Scientist: A glutamate sits on a loop just past a helix in my target, a NifU domain-containing protein from Desulfobacterales. The binder is an antibody Fv, numbered sequentially along each chain.

The target: MENINQLLEGHSQNYREMALQSDQYQPLRDADGYGKRTGQCGDTVEMYLRISNDTIQEVGFQIEGCLNTNACANTLAYMAKGKCMDDAWNLTSSHIIDYLETLPPHENHCADLACGAFYLALKNAQDHKQTPWKKQYQRSVPL

The starting design: VH: QVQLVQSGGGVVQPGRSLKLSCLASGYNMTFDRMNWVKQRPGRGLEWIGRILVIDGKTHYNQDFKDRFTISRDKSKNTLYLQMNSLRPEDTAVYYCARLINLALADWGQGTLVTVSS VL: DIQMTQSPSTLSASVGDRVTITCKASENIDTFLSWYQQKPGKAPKLLIYGASTLQTGVPSRFSGSGSGTDFTLTISSLQPDDFATYYCGQSRSYPRTFGQGTKVEVK

Predicted starting complex, target first:
């Protein structure tokens, strides 16, 4: 990988901050919602949500991908934390793109990937709320 | 239907203050970047600044930074422009606009501000 | 600040004409460019973002091209509804800046 500072040249401060974050949103044990998405580029985002009183209390993620994917996932986690479920469903890839300001347009699929994983985690959490016995099943399944 | 409904304009004397409002209707602006744009009569568009609604962080065009303040009230889904020490050259239509995909996709109807004695 | 220069300032055209408007940035803005249409007494309306992506609900006779510093808005066959003033705007760097406008009027 090239020097990280060279990769960040020409990017906004918001992009730089989100791209440089590591270990901020670690995967969660016993999450209320889980979602995993693999993009056409091969990048992978796994999202973990801990939810209480219909509000996202904690967000965690794990990625396999580039700096752009990390920036998008960190931005999404930042925006989603502390939000009620109704607001969380309104979070879009455009919001991520607009926050980062300088995500290269041909990399916009990284924002789509992060949002996709997030929506799967929201759906999973919603399903577990309505059918709690399935949550136990999912937690016991090997990785 | 997404709509940005503006209010708060009018005729004011030089040196006075005015606060413009922009109510978002049909959606929740929590995650948006919201903007203010000035257009003097018969002139082009001039960007004033933007606010990240989620945390309230602003960025201003230096030409306006000293006298204009952008704020929002998330509970009212409303964006504001506080204009102080108004001058005759501030006579213009002021638009609020929602950023989507780095472009100003949704615009308010505009608010006319006239500064004259 | 990035200066945006449009050409021409005024253009006379007839219904059915192919209309081309250009926008030049004072420095490289990649594809961080948008096009707007404005009619008298109305707010601007977004036509194109990302230099070439058509906004939802905009007729396909509008198209955008370019990258770097030189950009073009094309109306393939001018319609009566298209007589308006057109602006380009860049989102690469703060402050956001717009071209001075191109008025398309009846010949």
């Amino acid at each position: 990988m090239e020097n990280i500072n060279q990769l960040l040249e020409g990017h906004s401060q918001n992009y730089r901050e989100m791209a440089l974050q590591s270990d901020q949103y670690q995967p969660l044990r016993d999450a209320d919602g889980y979602g995993k998405r693999t993009g056409q580029c091969g990048d992978t985002v796994e999202m973990y949500l801990r939810i209480s009183n219909d509000t996202i209390q904690e967000v965690g993620f794990q990625i396999e991908g580039c700096l752009n994917t990390n920036a998008c996932a960190n931005t999404l986690a930042y925006m989603a934390k502390g939000k009620c479920m109704d607001d969380a469903w309104n979070l879009t890839s455009s919001h991520i793109i607009d926050y980062l300001e300088t995500l290269p347009p041909h990399e916009n699929h990284c924002a789509d990937l992060a949002c996709g994983a997030f929506y799967l985690a929201l759906k999973n959490a919603q399903d577990h709320k309505q059918t709690p016995w399935k949550k136990q099943y999912q937690r016991s399944v090997p990785l | 239907q997404v709509q940005l409904v503006q209010s708060g304009g009018g005729v004011v004397q030089p040196g006075r203050s005015l606060k413009l409002s922009c109510l978002a209707s049909g959606y929740n602006m929590t995650f948006d970047r919201m903007n203010w744009v000035k257009q003097r009569p018969g002139r082009g568009l001039e960007w004033i600044g933007r606010i990240l609604v989620i945390d309230g962080k602003t960025h201003y065009n230096q030409d306006f930074k000293d006298r204009f303040t952008i704020s929002r009230d998330k509970s009212k889904n409303t964006l504001y422009l506080q204009m102080n020490s108004l001058r005759p050259e501030d006579t213009a239509v002021y638009y609020c606009a929602r950023l989507i995909n780095l472009a100003l996709a949704d615009w308010g109807q505009g608010t006319l501000v006239t500064v004259s004695s | 600040d990035i200066q945006m220069t449009q050409s021409p300032s005024t253009l006379s055209a007839s219904v059915g004409d192919r209309v081309t408007i250009t926008c030049k940035a004072s420095e490289n803005i990649d594809t961080f460019l948008s096009w707007y249409q404005q009619k008298p007494g109305k707010a601007p309306k977004l036509l194109i973002y990302g230099a070439s992506t058509l906004q939802t609900g905009v007729p396909s006779r509008f198209s955008g091209s370019g990258s770097g510093t030189d950009f073009t808005l094309t109306i393939s066959s001018l319609q009566p509804d298209d007589f308006a003033t057109y602006y380009c705007g860049q989102s690469r760097s703060y402050p956001r800046t717009f071209g001075q406008g191109t008025k398309v009027e009846v010949k």

Colleague: That is target Glu101, which forms salt bridges with heavy-chain Arg33 and Arg50 and a hydrogen bond with light-chain Tyr94. Elsewhere, heavy-chain Phe31 nestles among target Met79, Lys83, Asp87, Asn90, Leu91 and His95. Every structure and outcome here is computed, not measured.

Scientist: Could heavy-chain I54Q+R98W cost the binder some of its predicted grip?

Colleague: Yes, the predicted grip loosens sharply. Ile54 in CDR-H2 lies against target Tyr78, Met79 and Lys83, while Arg98 in CDR-H3 only grazes target His95. The variant has no reliable placement. A polar glutamine may suit that greasy patch poorly, or tryptophan may crowd CDR-H3, but the pair hides which matters.

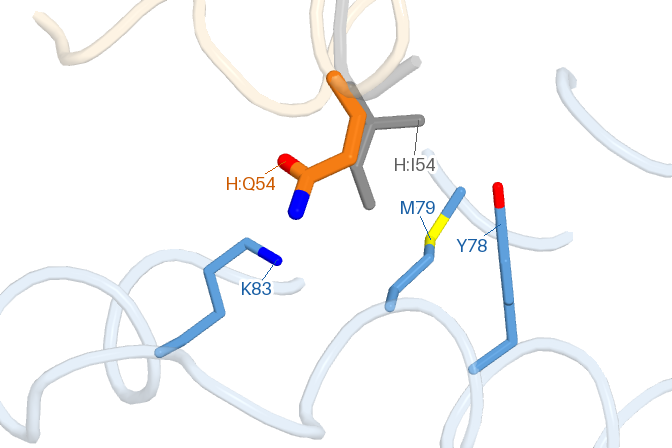
Heavy-chain I54Q, laid onto the earlier design's pose near target Tyr78, Met79 and Lys83, with the old side chain gray, the new one orange and target residues blue. Each close-up shows one of several predicted models, with close polar atoms joined by dashes; the text follows the consensus of the predictions, so the two can differ.

Scientist: Is heavy-chain I54Y worth synthesizing if I want tighter binding?

Colleague: No, it is predicted to bind far worse. This edit alone leaves no dependable complex. I infer that the space Ile54 fills beside target Tyr78 and Met79 takes a compact aliphatic side chain more readily than a large ring.

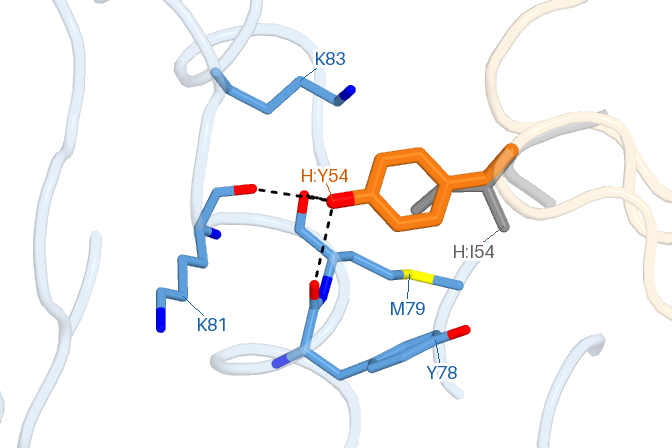
Heavy-chain I54Y beside target Tyr78, Met79, Lys81 and Lys83.

Scientist: Is heavy-chain N28Y+I100T predicted to bind worse than the incumbent, our best design so far?

Colleague: Yes, the prediction is worse. Asn28 in CDR-H1 hydrogen-bonds to target Asp87, whereas tyrosine finds no lasting partner. In CDR-H3, Thr100 brushes target Ser94 and Asp98 just as isoleucine does. The lost bond is a plausible cause, though neither edit is isolated.

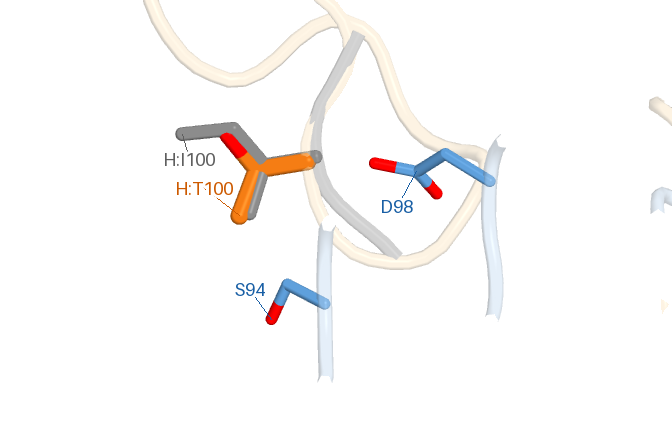
Heavy-chain I100T near target Ser94 and Asp98.

Scientist: How does predicted binding shift, if at all, with heavy-chain I100V plus light-chain F32Y?

Colleague: It shifts downward in the model. Val100 keeps the same faint contacts. Phe32 in CDR-L1 rests against target Thr102 and Pro105, but tyrosine only skims that loop, and heavy-chain Arg50 loses its salt bridge to target Glu101. The added hydroxyl may disturb the fit, though valine could contribute.

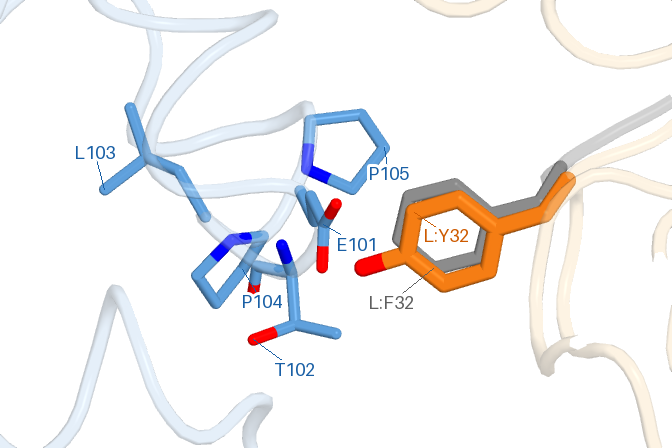
Light-chain F32Y along the target loop from Glu101 to Pro105.

Scientist: Could heavy-chain L102N weaken the modelled grip?

Colleague: Yes, the modelled grip loosens. Leu102 in CDR-H3 presses against target Ile97, Asp98 and Glu101, and its backbone hydrogen-bonds to Asp98. Asparagine keeps that bond and adds one to the Glu101 backbone, but gives up the packing. Heavy-chain Phe31 also leaves target Asp87. In this setting, the new bond apparently fails to repay those losses.

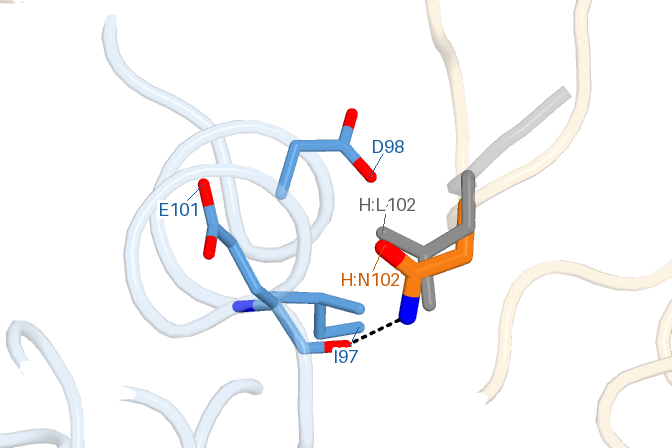
Heavy-chain L102N beside target Ile97, Asp98 and Glu101.

Scientist: Is light-chain Y94N worth making for tighter binding?

Colleague: Yes, likely so, as it is predicted to bind better and becomes the incumbent. Tyr94 in CDR-L3 leans on target Glu101 and hydrogen-bonds to it, while asparagine makes no persistent contact. Heavy-chain Arg33 also loses its packing against Glu101 and its bond to the target's Asp98 backbone. These losses do not explain the gain.

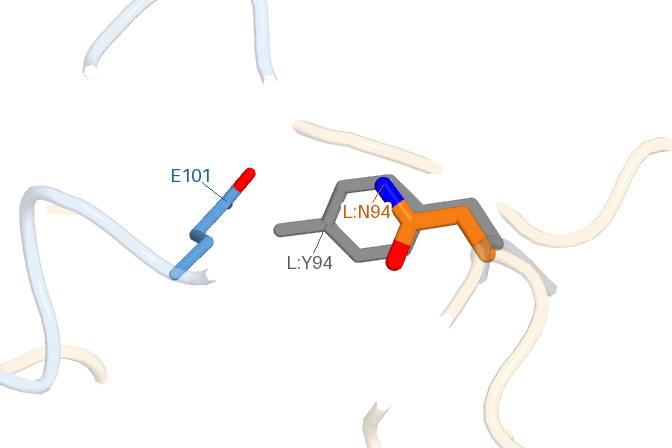
Light-chain Y94N near target Glu101.

Scientist: Is heavy-chain L102F plus light-chain T31N predicted to be worse than the new incumbent?

Colleague: Yes, far worse by the prediction, with no trustworthy docking. Leu102 fits against target Ile97, Asp98 and Glu101, whereas Thr31 in CDR-L1 hardly reaches target Pro105. I suspect the phenyl ring is too bulky, but cannot clear the light-chain edit.

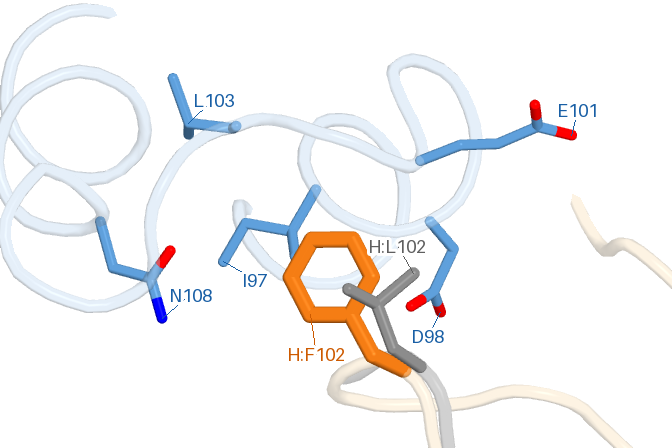
Heavy-chain L102F, laid onto the earlier design's pose, near target Ile97, Asp98, Glu101, Leu103 and Asn108.

Scientist: Which way, if any, does computed binding move with heavy-chain T30R+R98G?

Colleague: Computed binding falls steeply, and the complex becomes uncertain. In the incumbent, Thr30 in CDR-H1 just reaches target Lys83, and Arg98 has no regular target partner. Arginine could repel that lysine, and glycine could slacken CDR-H3, but both are guesses.

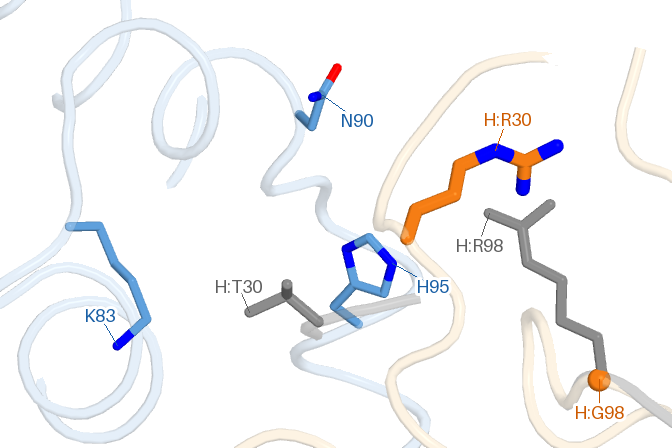
Heavy-chain T30R+R98G, laid onto the earlier design's pose, near target Lys83, Asn90 and His95.

Scientist: With light-chain Asn94 in place, could heavy-chain L102N cost some predicted grip?

Colleague: Yes, the predicted grip loosens again. Asparagine once more swaps leucine's packing against target Ile97, Asp98 and Glu101 for a bond to the Glu101 backbone. Nothing is lost elsewhere this time, which suggests the local trade is itself unfavorable in this background.

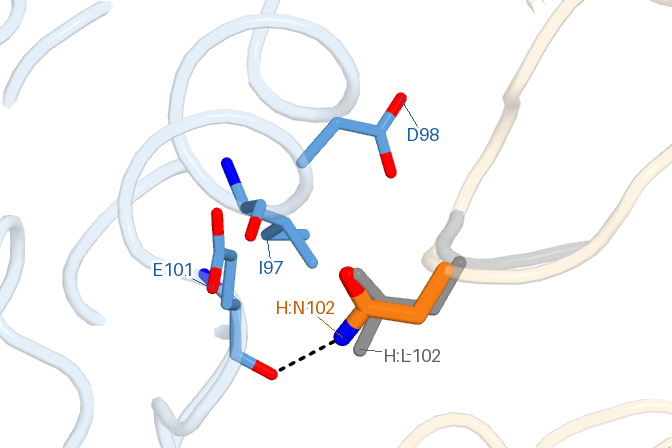
Heavy-chain L102N with target Ile97, Asp98 and Glu101.

Scientist: Is heavy-chain R33A+I100V worth synthesizing for tighter binding?

Colleague: Yes, probably, since predicted binding improves, and both edits join the incumbent. Alanine in CDR-H1 gives up Arg33's salt bridge to target Glu101 and its contact with target Tyr99. However, Val100 gains a backbone hydrogen bond to target Asp98. In CDR-H2, Asp55 now hydrogen-bonds to target Tyr99, and Lys57 forms a salt bridge with target Glu17. Smaller side chains may let the loops settle differently, though neither edit earns the credit alone.

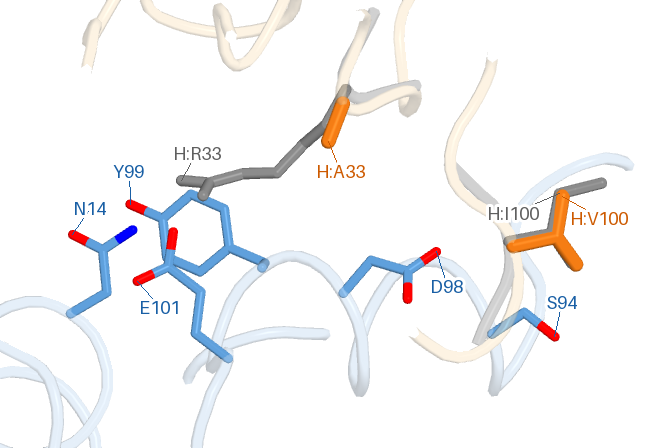
Heavy-chain R33A+I100V with target Asn14, Ser94, Asp98, Tyr99 and Glu101.

Scientist: Is light-chain T31I+F32M expected to bind worse than that incumbent?

Colleague: Yes, it is expected to be much worse, with no convincing placement. Phe32 lies against target Pro105, which Thr31 only grazes. A flat ring often pairs well with proline, and flexible methionine may be a poor substitute, but this trial does not separate the edits.

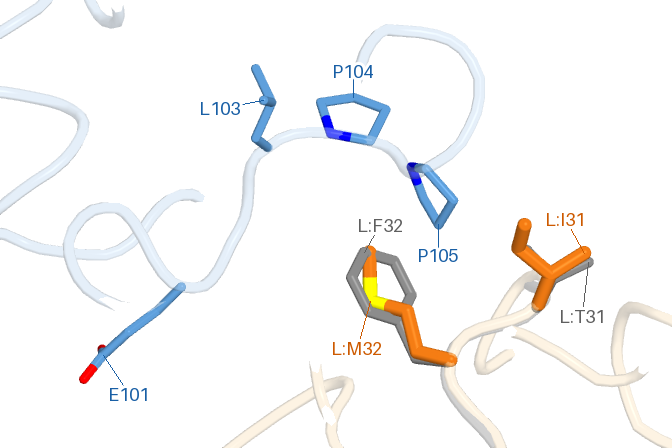
Light-chain T31I+F32M, laid onto the earlier design's pose, near target Glu101, Leu103, Pro104 and Pro105.

Scientist: Can you tell me how predicted binding shifts, if at all, with heavy-chain F31I+K57Y?

Colleague: It shifts far downward, and the model finds no credible complex. Phe31 in CDR-H1 fills the hollow around target Met79, Leu91 and His95, which isoleucine may underfill. Lys57 hydrogen-bonds to target Asn14 and pairs with Glu17, and tyrosine lacks the charge for that salt bridge. Either loss could be responsible.

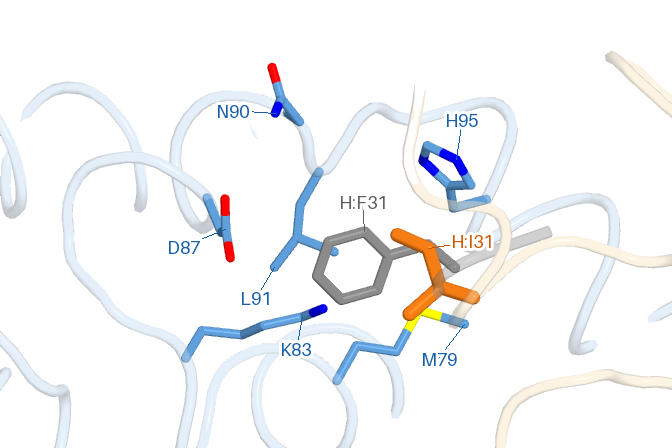
Heavy-chain F31I among target Met79, Lys83, Asp87, Asn90, Leu91 and His95.

Scientist: Could heavy-chain L52F+L102N loosen the modelled hold on the target?

Colleague: No, the modelled hold tightens, and both edits are carried forward. Leu52 in CDR-H2 touches only target Tyr99, while phenylalanine spans Asp98, Tyr99 and Glu101. Asn102 again trades packing for a bond to the Glu101 backbone. Heavy-chain Ile54 and Asp55 close in on target Tyr99, and light-chain Asn94 now hydrogen-bonds to Glu101, although heavy-chain Asn101 loses its bond to target Ser94.

Scientist: So which edit does the work?

Colleague: L102N alone is unfavorable in the earlier predictions, so the broader ring is a tempting explanation. But L52F is never tried alone, and the background has changed, so the credit stays with the pair.

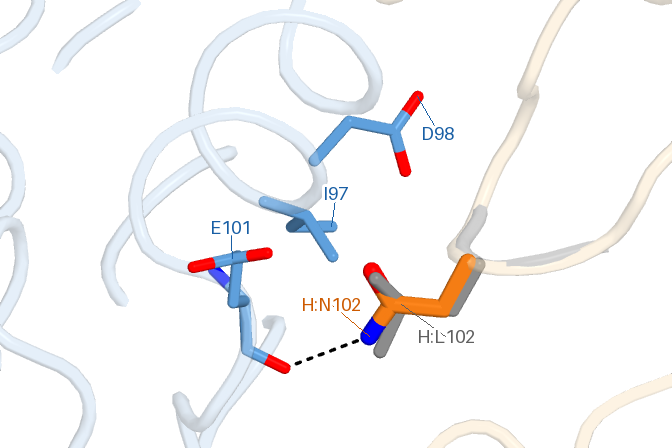
Heavy-chain L102N next to target Ile97, Asp98 and Glu101.

Scientist: Is heavy-chain I54L worth making if tighter binding is the goal?

Colleague: Probably not, as predicted binding looks about the same, and the incumbent stays. Ile54 now rests against target Tyr99, whereas leucine turns to Tyr78 and Met79. Light-chain Phe32 also picks up target Leu103. One hydrophobic contact seems to replace another, consistent with this position accepting a medium-sized aliphatic side chain.

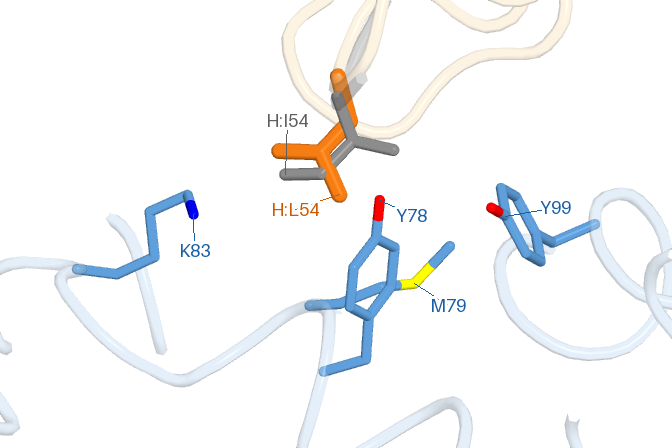
Heavy-chain I54L among target Tyr78, Met79, Lys83 and Tyr99.

Scientist: Is heavy-chain R98N predicted to be worse than the incumbent?

Colleague: No, they are comparable in the prediction, so Arg98 stays. It only brushes target His95, and asparagine has no lasting target contact. The arginine seems dispensable here, though that does not show that tryptophan or glycine is harmless.

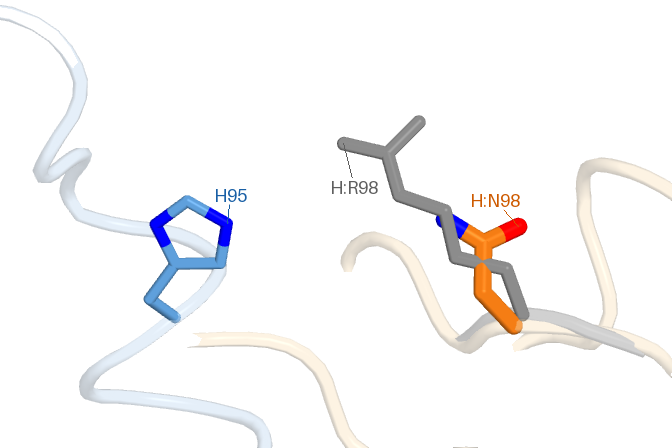
Heavy-chain R98N near target His95.

Scientist: Which design comes out best overall?

Colleague: The one with heavy-chain R33A+L52F+I100V+L102N and light-chain Y94N. It is predicted to bind far better than the start, with a confidently modelled interface.

Its sequences: VH: QVQLVQSGGGVVQPGRSLKLSCLASGYNMTFDAMNWVKQRPGRGLEWIGRIFVIDGKTHYNQDFKDRFTISRDKSKNTLYLQMNSLRPEDTAVYYCARLVNNALADWGQGTLVTVSS VL: DIQMTQSPSTLSASVGDRVTITCKASENIDTFLSWYQQKPGKAPKLLIYGASTLQTGVPSRFSGSGSGTDFTLTISSLQPDDFATYYCGQSRSNPRTFGQGTKVEVK

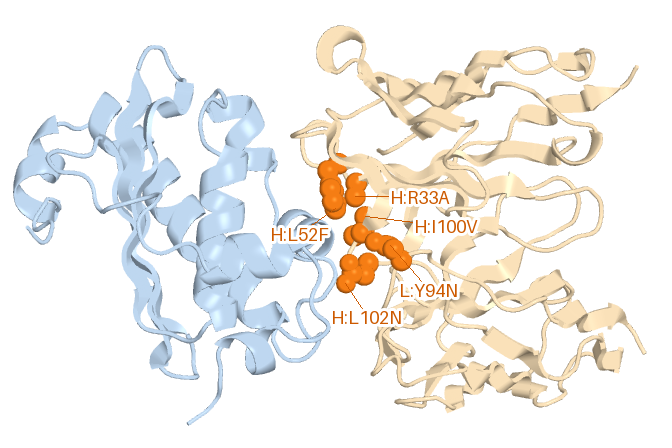
The whole final complex, with the target pale blue, the binder pale orange and side chains that differ from the start as orange spheres.

Scientist: What does this target want from a binder?

Colleague: The predictions favor aromatic rings at heavy-chain 31, in the target's Met79 and Leu91 hollow, at heavy-chain 52 over target Tyr99, and at light-chain 32 against target Pro105, though the evidence for each comes from paired edits. Heavy-chain 54 suits isoleucine or leucine.

The favored design surrounds these with polar partners. Heavy-chain Arg50 and light-chain Asn94 meet target Glu101, and the CDR-H3 backbone holds target Asp98. Heavy-chain Asp32 bonds to target His95, Asp55 to Tyr78 and Tyr99, and Lys57 to Asn14 and Glu17. Heavy-chain 33 can be small, at least alongside Val100, so Glu101 does not seem to need every available partner.

The predictions argue against tyrosine at heavy-chain 54 and, less cleanly, against phenylalanine at heavy-chain 102 or replacing the phenylalanines at heavy-chain 31 and light-chain 32. They favor asparagine at heavy-chain 102 only in the design that also carries Phe52, so judge that edit together with its neighbors.